# Fitting a helical minibinder to CheW

A protein surface that mixes oily side chains with exposed backbone poses an awkward chemical problem. A binder has to cover the nonpolar groups closely, yet any polar group it buries needs a new hydrogen-bond partner to replace water. Here the surface belongs to CheW from *Methylovorus*, and the binder is a 68-residue design with two helices. The binding verdicts that follow, like the structures behind them, are computed rather than measured.

The target sequence: MARLNLHEYQQDILARLQEVTANAGSTSSSRLGVEVGGQHWLINLRDISEVLPVPDISPVPLTRSWFLGMANVRGNLYGITDLAAFMGGPFTSMTAQSRILLVHERYQVNAALLIDRLVGLRTLESMTVQTPEPGEPDTHGEHYKDEHGQVWQVLALEGLLTGSEFMQVAA

The starting binder: DQRRLRRLIRQVWRVQRRLYRRIEREARRRGISEEDIRRLMRMLWMLFLKALQERWKEIQEEEEEEEE

Co-folded model of the target and the binder:
Amino acid sequence: MARLNLHEYQQDILARLQEVTANAGSTSSSRLGVEVGGQHWLINLRDISEVLPVPDISPVPLTRSWFLGMANVRGNLYGITDLAAFMGGPFTSMTAQSRILLVHERYQVNAALLIDRLVGLRTLESMTVQTPEPGEPDTHGEHYKDEHGQVWQVLALEGLLTGSEFMQVAA
Amino acid sequence: DQRRLRRLIRQVWRVQRRLYRRIEREARRRGISEEDIRRLMRMLWMLFLKALQERWKEIQEEEEEEEE
Repeated sequence: MARLNLHEYQQDILARLQEVTANAGSTSSSRLGVEVGGQHWLINLRDISEVLPVPDISPVPLTRSWFLGMANVRGNLYGITDLAAFMGGPFTSMTAQSRILLVHERYQVNAALLIDRLVGLRTLESMTVQTPEPGEPDTHGEHYKDEHGQVWQVLALEGLLTGSEFMQVAA
Repeated sequence: DQRRLRRLIRQVWRVQRRLYRRIEREARRRGISEEDIRRLMRMLWMLFLKALQERWKEIQEEEEEEEE
């Protein structure tokens, strides 16, 4: 069970995604932990259908800098967005840890989000909600702290995916 | 084949980008709200993806027929 094989770890994550989806009543507390723009984010599993290695990306000329291009995933074309760059952060550096998150088909878009790396499955029940200090600005939702002191931010993908700018890829 | 995909994207996108810019400019000239323009651009992007996907499937089917 405790192997250092990345392939086996990714397969375990995918199996957990399928299990959580099949148990619809339990999806409210489970989150996918990812690294985007050097920060730790929690993504609702209901928003994602798959986590994959970065495929070959075919650039599209004269598009926004955060839109990396198109990729063929098992015969279906997806538009690939650099999530960190889209949110106003630095561009993602491609490494062996980089992944794309396929957006769930219920959103009826063929889109994928490039992330720095997959951290793993988390549950909100194992975390402490952080209350913003008085006078601090609230940015992009709630913050959580895990048992190791790592701060996590909630990434509300539904708002991003249905928002006005996500599909405006032309420059 | 990645080369075929890149070629297809370049051919289709060139036409679509010109169309997108013209539609966006005309909508602004007519005083259409920025919100409605964004909805229109979203719809145009989704139509582009659908058209691109359909053409890509045709290309892949032709390759399968040639190999048989």

Every substitution is in the binder, and each mutant is built on the running best and compared with it.

## Along the two helices

After Leu49→Ala/Gln53→Met/Trp56→Gln in the second helix, does the binder hold CheW more or less avidly? The starting design has no reliable docking position, so the old residues have no known partners. Less avidly, the prediction says. The mutant does not settle either, though shrinking leucine and tryptophan plausibly costs useful nonpolar surface.

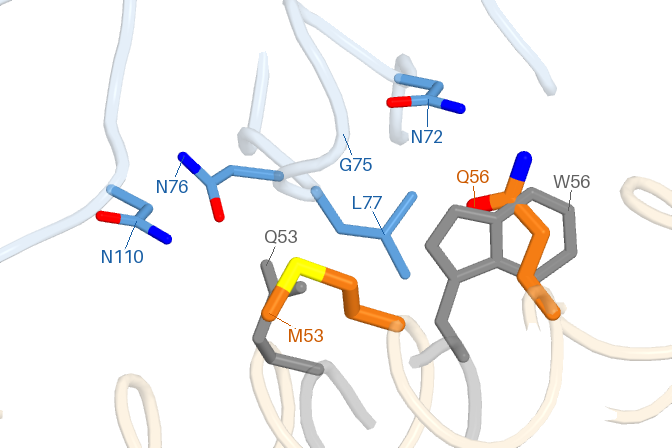
Gln53→Met/Trp56→Gln near target Asn72, Gly75 and Leu77, with old side chains gray, new ones orange and target residues blue. Only one of the repeated predictions is pictured each time, with dashes for its possible hydrogen bonds; the text follows the consensus of the predictions, so the two can differ.

Is Ile9→Phe/Leu52→Met/Lys57→Arg, which touches both helices, beneficial, detrimental or neutral? It is predicted to be detrimental. Each substitution keeps its broad chemical class while changing shape, but with neither design placed confidently, contacts cannot explain the loss.

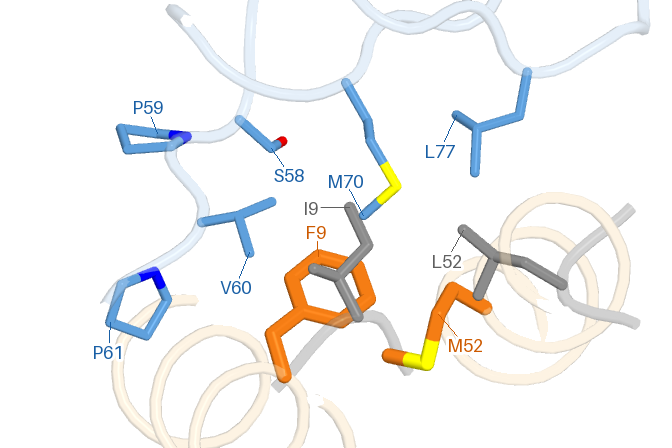
Ile9→Phe/Leu52→Met near target Val60, Met70 and Leu77.

What is Leu5→Trp/Arg17→Tyr, which adds aromatic rings to the first helix, likely to do to binding? Likely diminish it, the model says. The placement stays uncertain, and neither ring can be blamed individually.

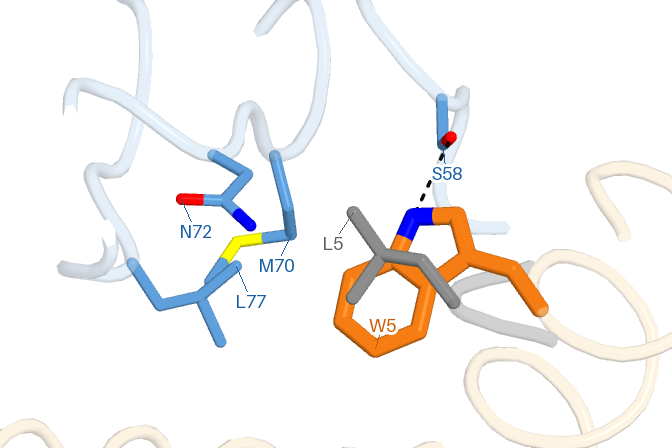
Leu5→Trp near target Ser58, Met70 and Leu77.

If we make Trp13→Ile/Arg38→Leu/Trp45→Met, giving up two indole rings and a charge, do we lose affinity? No, predicted affinity is about the same. With no dependable complex before or after, that says little about whether these side chains matter. The starting design stays.

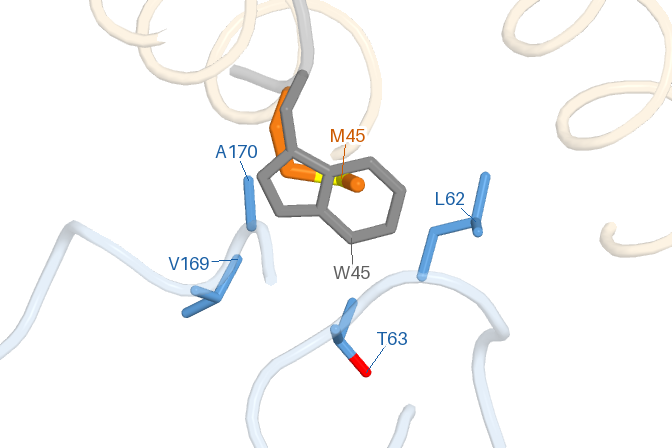
Trp45→Met near target Leu62, Thr63 and Val169, with the old binder overlaid on the new pose.

Does Ile9→Trp/Trp13→Val, which moves the bulk one turn along the first helix, make binding more or less avid? Less avid, according to the model, which again finds no convincing arrangement to explain why.

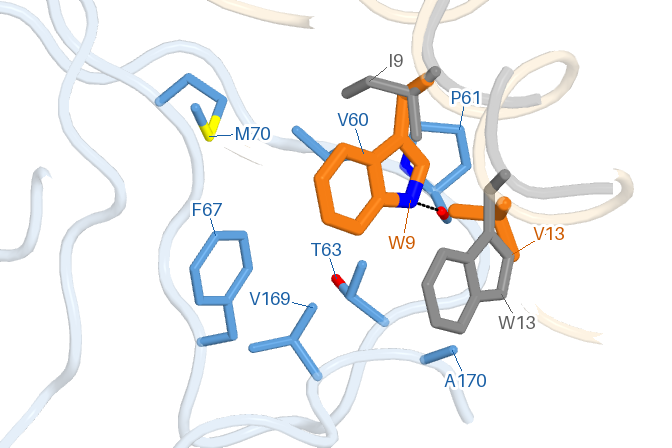
Ile9→Trp/Trp13→Val near target Val60, Pro61 and Met70, with the old binder overlaid on the new pose.

## Charged and nonpolar positions on the binder's face

Would Leu5→Asp/Arg42→Glu, which puts an acid on each helix, help, hurt or make no difference? It is expected to hurt. Carboxylates are costly to bury without partners, but the position of this mutant is too uncertain to show whether that happens.

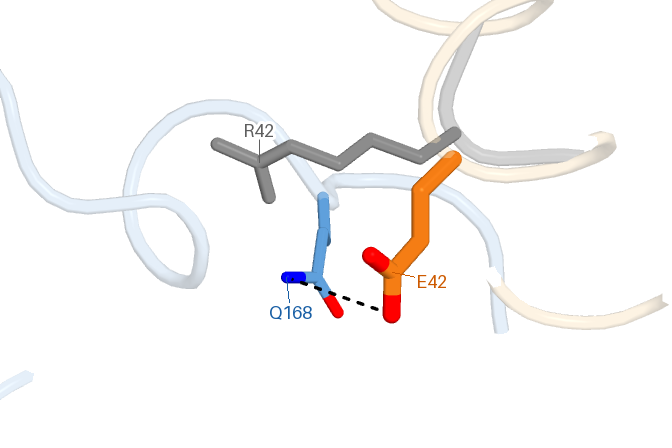
Arg42→Glu near target Gln168, with the old binder overlaid on the new pose.

How is Gln2→Asn/Tyr20→Phe/Gln53→Trp likely to affect binding? It shortens one amide, removes a hydroxyl and swaps another amide for a large ring. The predicted effect is weaker binding, with no trustworthy contacts to account for it.

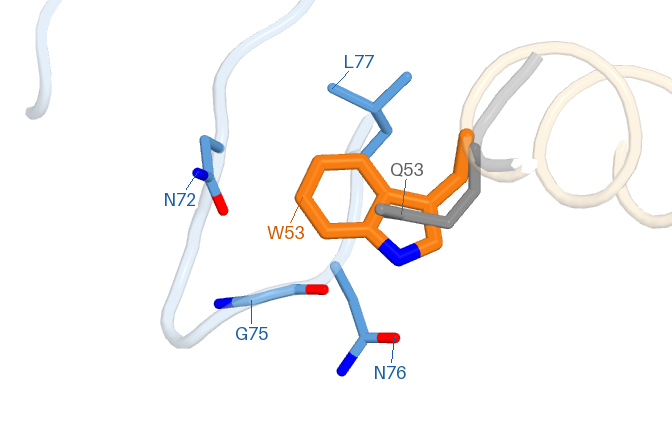
Gln53→Trp near target Asn72, Gly75 and Leu77, with the old binder overlaid on the new pose.

Do we lose affinity with Arg38→Glu/Arg42→Met, which replaces two second-helix arginines that have no established partners? No, we are predicted to gain it, and the binder now docks in a defined position. Glu38 rests against target Gln168, and Met42 against target Ser164 and Met167. Methionine plausibly suits that partly oily spot better than a charged side chain, although the two substitutions cannot be separated. This mutant becomes the running best.

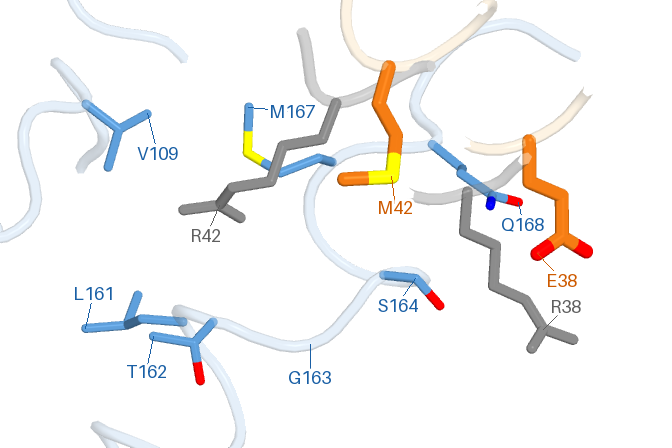
Arg38→Glu/Arg42→Met beside target Ser164, Met167 and Gln168.

Binder Ile9 lies on target Val60 and Met70, and binder Leu52 on target Met70 and Leu77. After Ile9→Leu/Leu52→Ile, is the grip more or less avid? Less avid, in the prediction, and the defined docking is lost. The side chains are isomers, so the result suggests that branching matters at one or both positions.

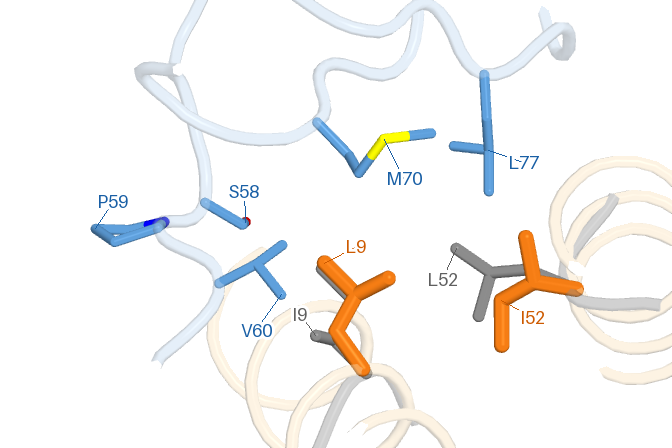
Ile9→Leu/Leu52→Ile near target Val60, Met70 and Leu77.

Is Glu38→Asp/Met42→Lys/Leu52→Phe beneficial, detrimental or neutral? The old residues touch target Gln168, Ser164/Met167 and Met70/Leu77, respectively. The computed verdict is detrimental, and no reliable complex remains. A shorter reach at 38, a charge beside target Met167 or a rigid ring at 52 could each be responsible.

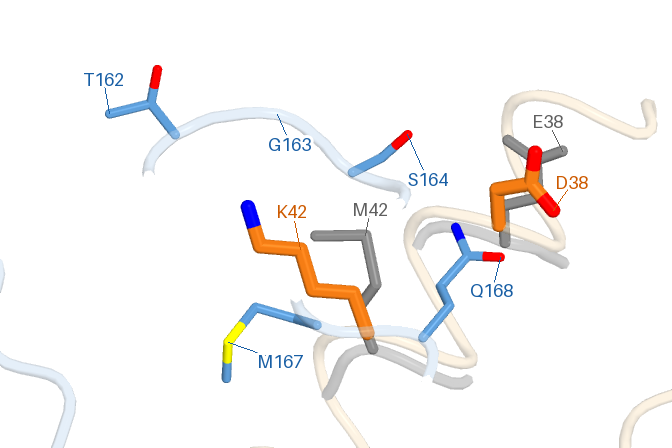
Glu38→Asp/Met42→Lys near target Ser164, Met167 and Gln168.

## The first helix and the target's loops

Binder Asp1 hydrogen-bonds to target Asn72, while binder Trp13 covers target Val60, Pro61 and Ala170 and bonds to the Pro61 backbone. What is Asp1→Gln/Trp13→Val likely to do? It is expected to weaken binding, and the model can no longer place the binder firmly. Valine has neither the indole's breadth nor its NH donor, though the change at position 1 may contribute too.

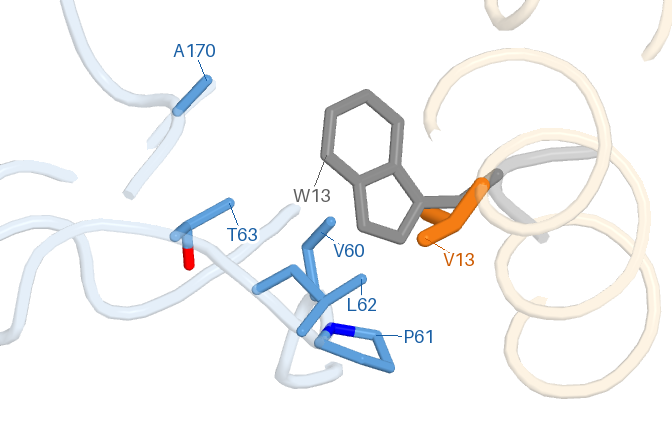
Trp13→Val near target Val60, Pro61 and Ala170.

If we make Gln2→Leu/Leu5→Tyr/Leu52→Trp, does affinity drop? Gln2 touches target Asp56 and bonds to the backbone of target Ile57. Leu5 sits on target Ser58 and Leu77, and Leu52 on target Met70 and Leu77. Yes, predicted affinity falls steeply, and the docking becomes uncertain. Leucine's side chain cannot make the hydrogen bond, and two larger rings may crowd target Leu77.

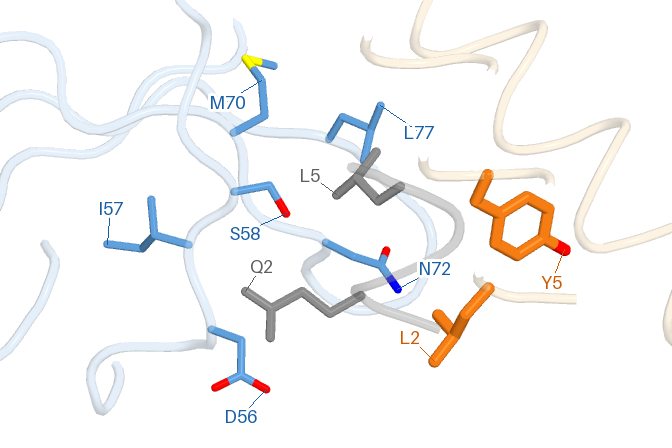
Gln2→Leu/Leu5→Tyr near target Asp56, Ile57 and Leu77, with the mutant overlaid on the earlier design's pose.

After Arg17→Tyr/Met43→Leu/Lys57→Asn, is the binder predicted to hold CheW more or less avidly? Arg17 leans on target Leu62 and bonds to the backbone of target Ala171. Met43 has no steady partner, and Lys57 only grazes target Asn76. Far more avidly, by the prediction, making this the running best.

Tyr17 keeps the arginine's contacts and adds target Ala170, while Leu43 stays clear and Asn57 brushes target Gly75. Elsewhere, binder Ile9 reaches target Ser58, Tyr20 meets target Ala170 and Glu38 bonds to target Ser164, though Trp56 loses its bond to target Asn72. Tyrosine, a flat nonpolar face with a polar tip, is the plausible driver but is never tested alone. Its earlier pairing with Leu5→Trp, in the undocked starting design, fared worse, so context apparently matters.

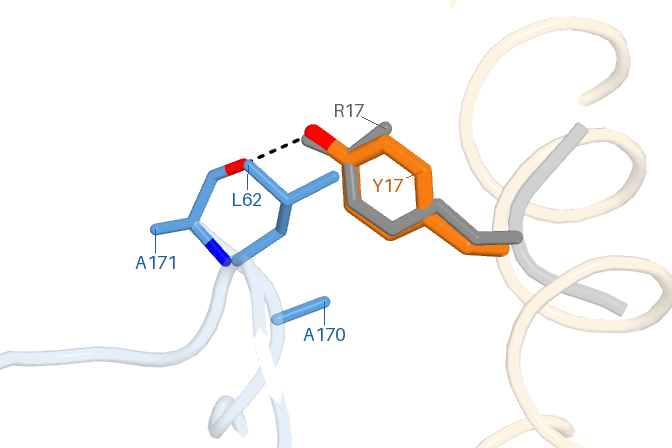
Arg17→Tyr beside target Leu62, Ala170 and Ala171.

Is Trp13→Met/Leu49→Val/Asn57→His helpful, harmful or neutral? Trp13 now spans target Val60, Pro61, Thr63 and Ala170 and keeps its backbone bond. Leu49 presses on target Met70, and Asn57 skims target Gly75. The prediction is strongly harmful.

Met13 touches only target Pro61 and Leu62, and Val49 hardly reaches target Met70. Binder Tyr17 and Glu38 lose their bonds to target Ala171 and Ser164, and Trp45 leaves target Met167 for Thr63. His57 does bond to target Asn76 and the Gly75 backbone, but new bonds at the rim apparently cannot repay lost packing in the middle.

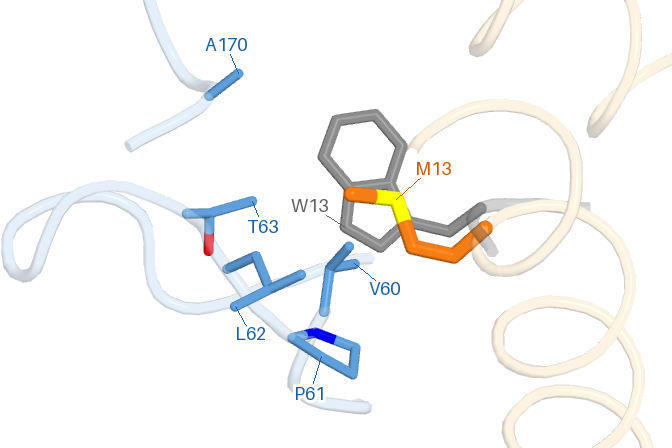
Trp13→Met near target Val60, Pro61 and Leu62.

## The second helix and the interface margins

What should we expect from Ile9→Val/Glu38→Tyr/Gln53→Ile? Ile9 contacts target Ser58, Val60 and Met70. Glu38 bonds to target Ser164 and touches Gln168, and Gln53 bonds to the target backbone at Gly75 and Leu77. Predicted binding is much diminished, with no secure placement left. Isoleucine cannot replace the amide's bonds, valine offers less packing, and tyrosine may fit poorly where the carboxylate sat. Their separate shares are unknown.

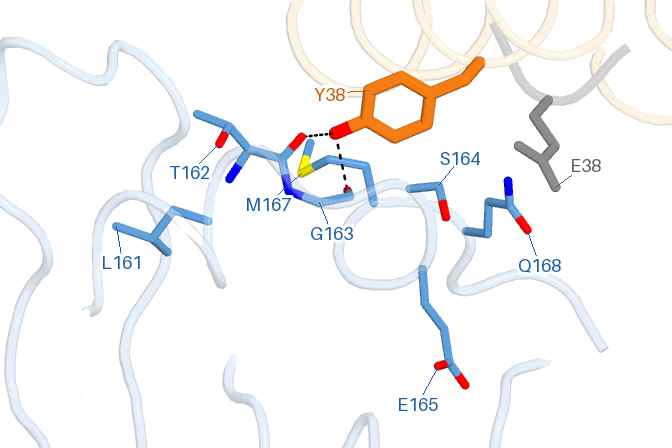
Glu38→Tyr near target Ser164, Glu165 and Gln168.

Does Ile23→Val/Leu47→Arg/Ala51→Glu, at positions with no lasting target contact, cost affinity? No, predicted affinity rises, and this becomes the running best. The new residues do not engage the target either, so contacts leave the gain unexplained. Arg47 and Glu51 are a helical turn apart and might steady the binder with a salt bridge, but that is conjecture.

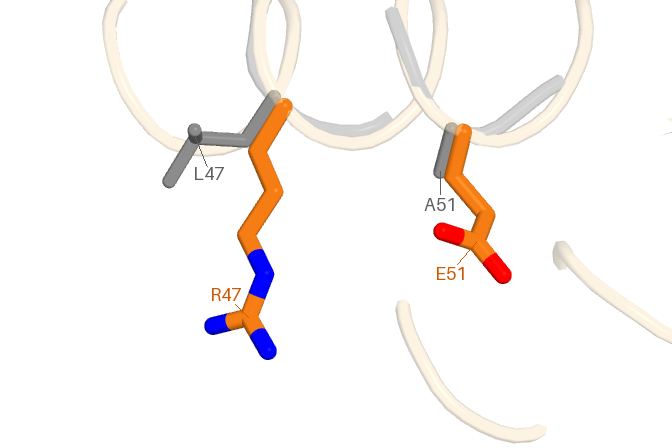
Leu47→Arg/Ala51→Glu, with no target residue close enough to be drawn.

After Gln2→Lys/Arg6→Phe/Trp13→His, is binding more or less avid? Gln2 and Trp13 hold the target backbone at Ile57 and Pro61, Trp13 also covers the surrounding patch, and Arg6 glances off target Ser58 and Pro59. Less avid, the model suggests.

Lys2 still touches target Asp56 but drops the backbone bond, and Phe6 remains marginal. His13 keeps the Pro61 bond but trades target Thr63 and Ala170 for Leu62. Binder Leu5 and Phe48 pick up contacts, while Trp45 slips off target Met167 and Glu38 loses a backbone bond to target Gln168. A smaller ring may preserve the hydrogen bond without filling the space, though Lys2 could share the blame.

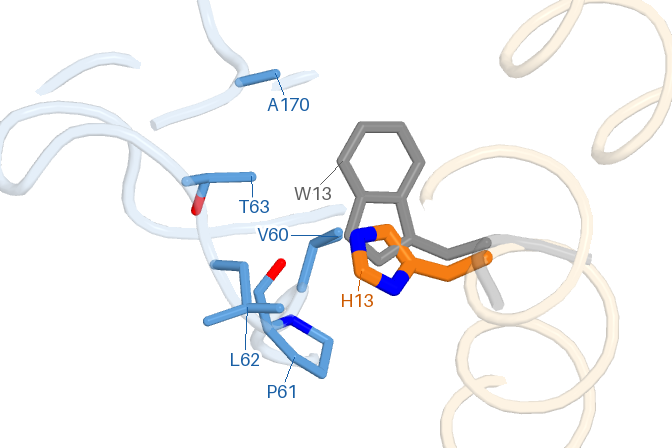
Trp13→His beside target Val60, Pro61 and Leu62.

## What the CheW surface asks for

The best design overall carries Arg38→Glu/Arg42→Met, Arg17→Tyr/Met43→Leu/Lys57→Asn and Ile23→Val/Leu47→Arg/Ala51→Glu. It has a confidently modelled interface and is predicted to bind far better than the start.

Its sequence: DQRRLRRLIRQVWRVQYRLYRRVEREARRRGISEEDIERLMMLLWMRFLKELQERWNEIQEEEEEEEE

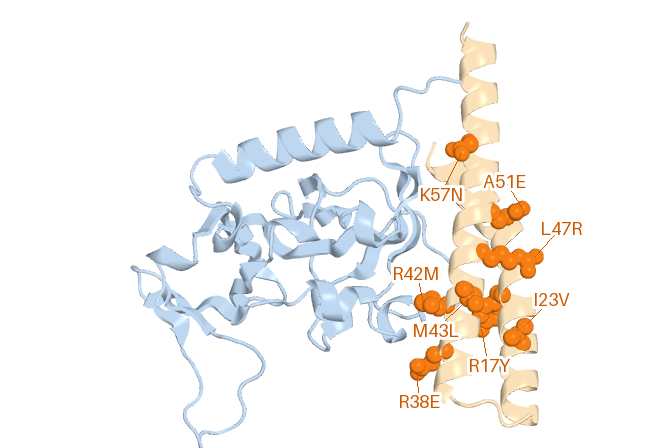
The final complex, with the target pale blue, the binder pale orange and side chains that differ from the start as orange spheres.

The predictions favor closely fitted aliphatic side chains, binder Leu5, Ile9, Leu49 and Leu52, over the patch formed by target Val60, Met70 and Leu77. Broad rings flank them: binder Trp13, Tyr17 and Tyr20 cover target Pro61, Leu62 and Ala170, Trp45 meets target Phe67, Met167 and Val169, and Trp56 rests on target Asn72 and Leu77. Target Met167 also takes flexible, uncharged partners in binder Met42 and Met46.

The favored polar groups are those that reach a partner. Binder Gln2, Trp13, Tyr17 and Gln53 all bond to the target's backbone, and Glu38 bonds to target Ser164.

Since every mutant combines substitutions, the warnings are inferences. The predictions argue against shrinking Trp13 in the docked binder, resizing or rebranching the central aliphatic residues, putting a charge at position 42, and trading the glutamines at 2 and 53 for nonpolar side chains.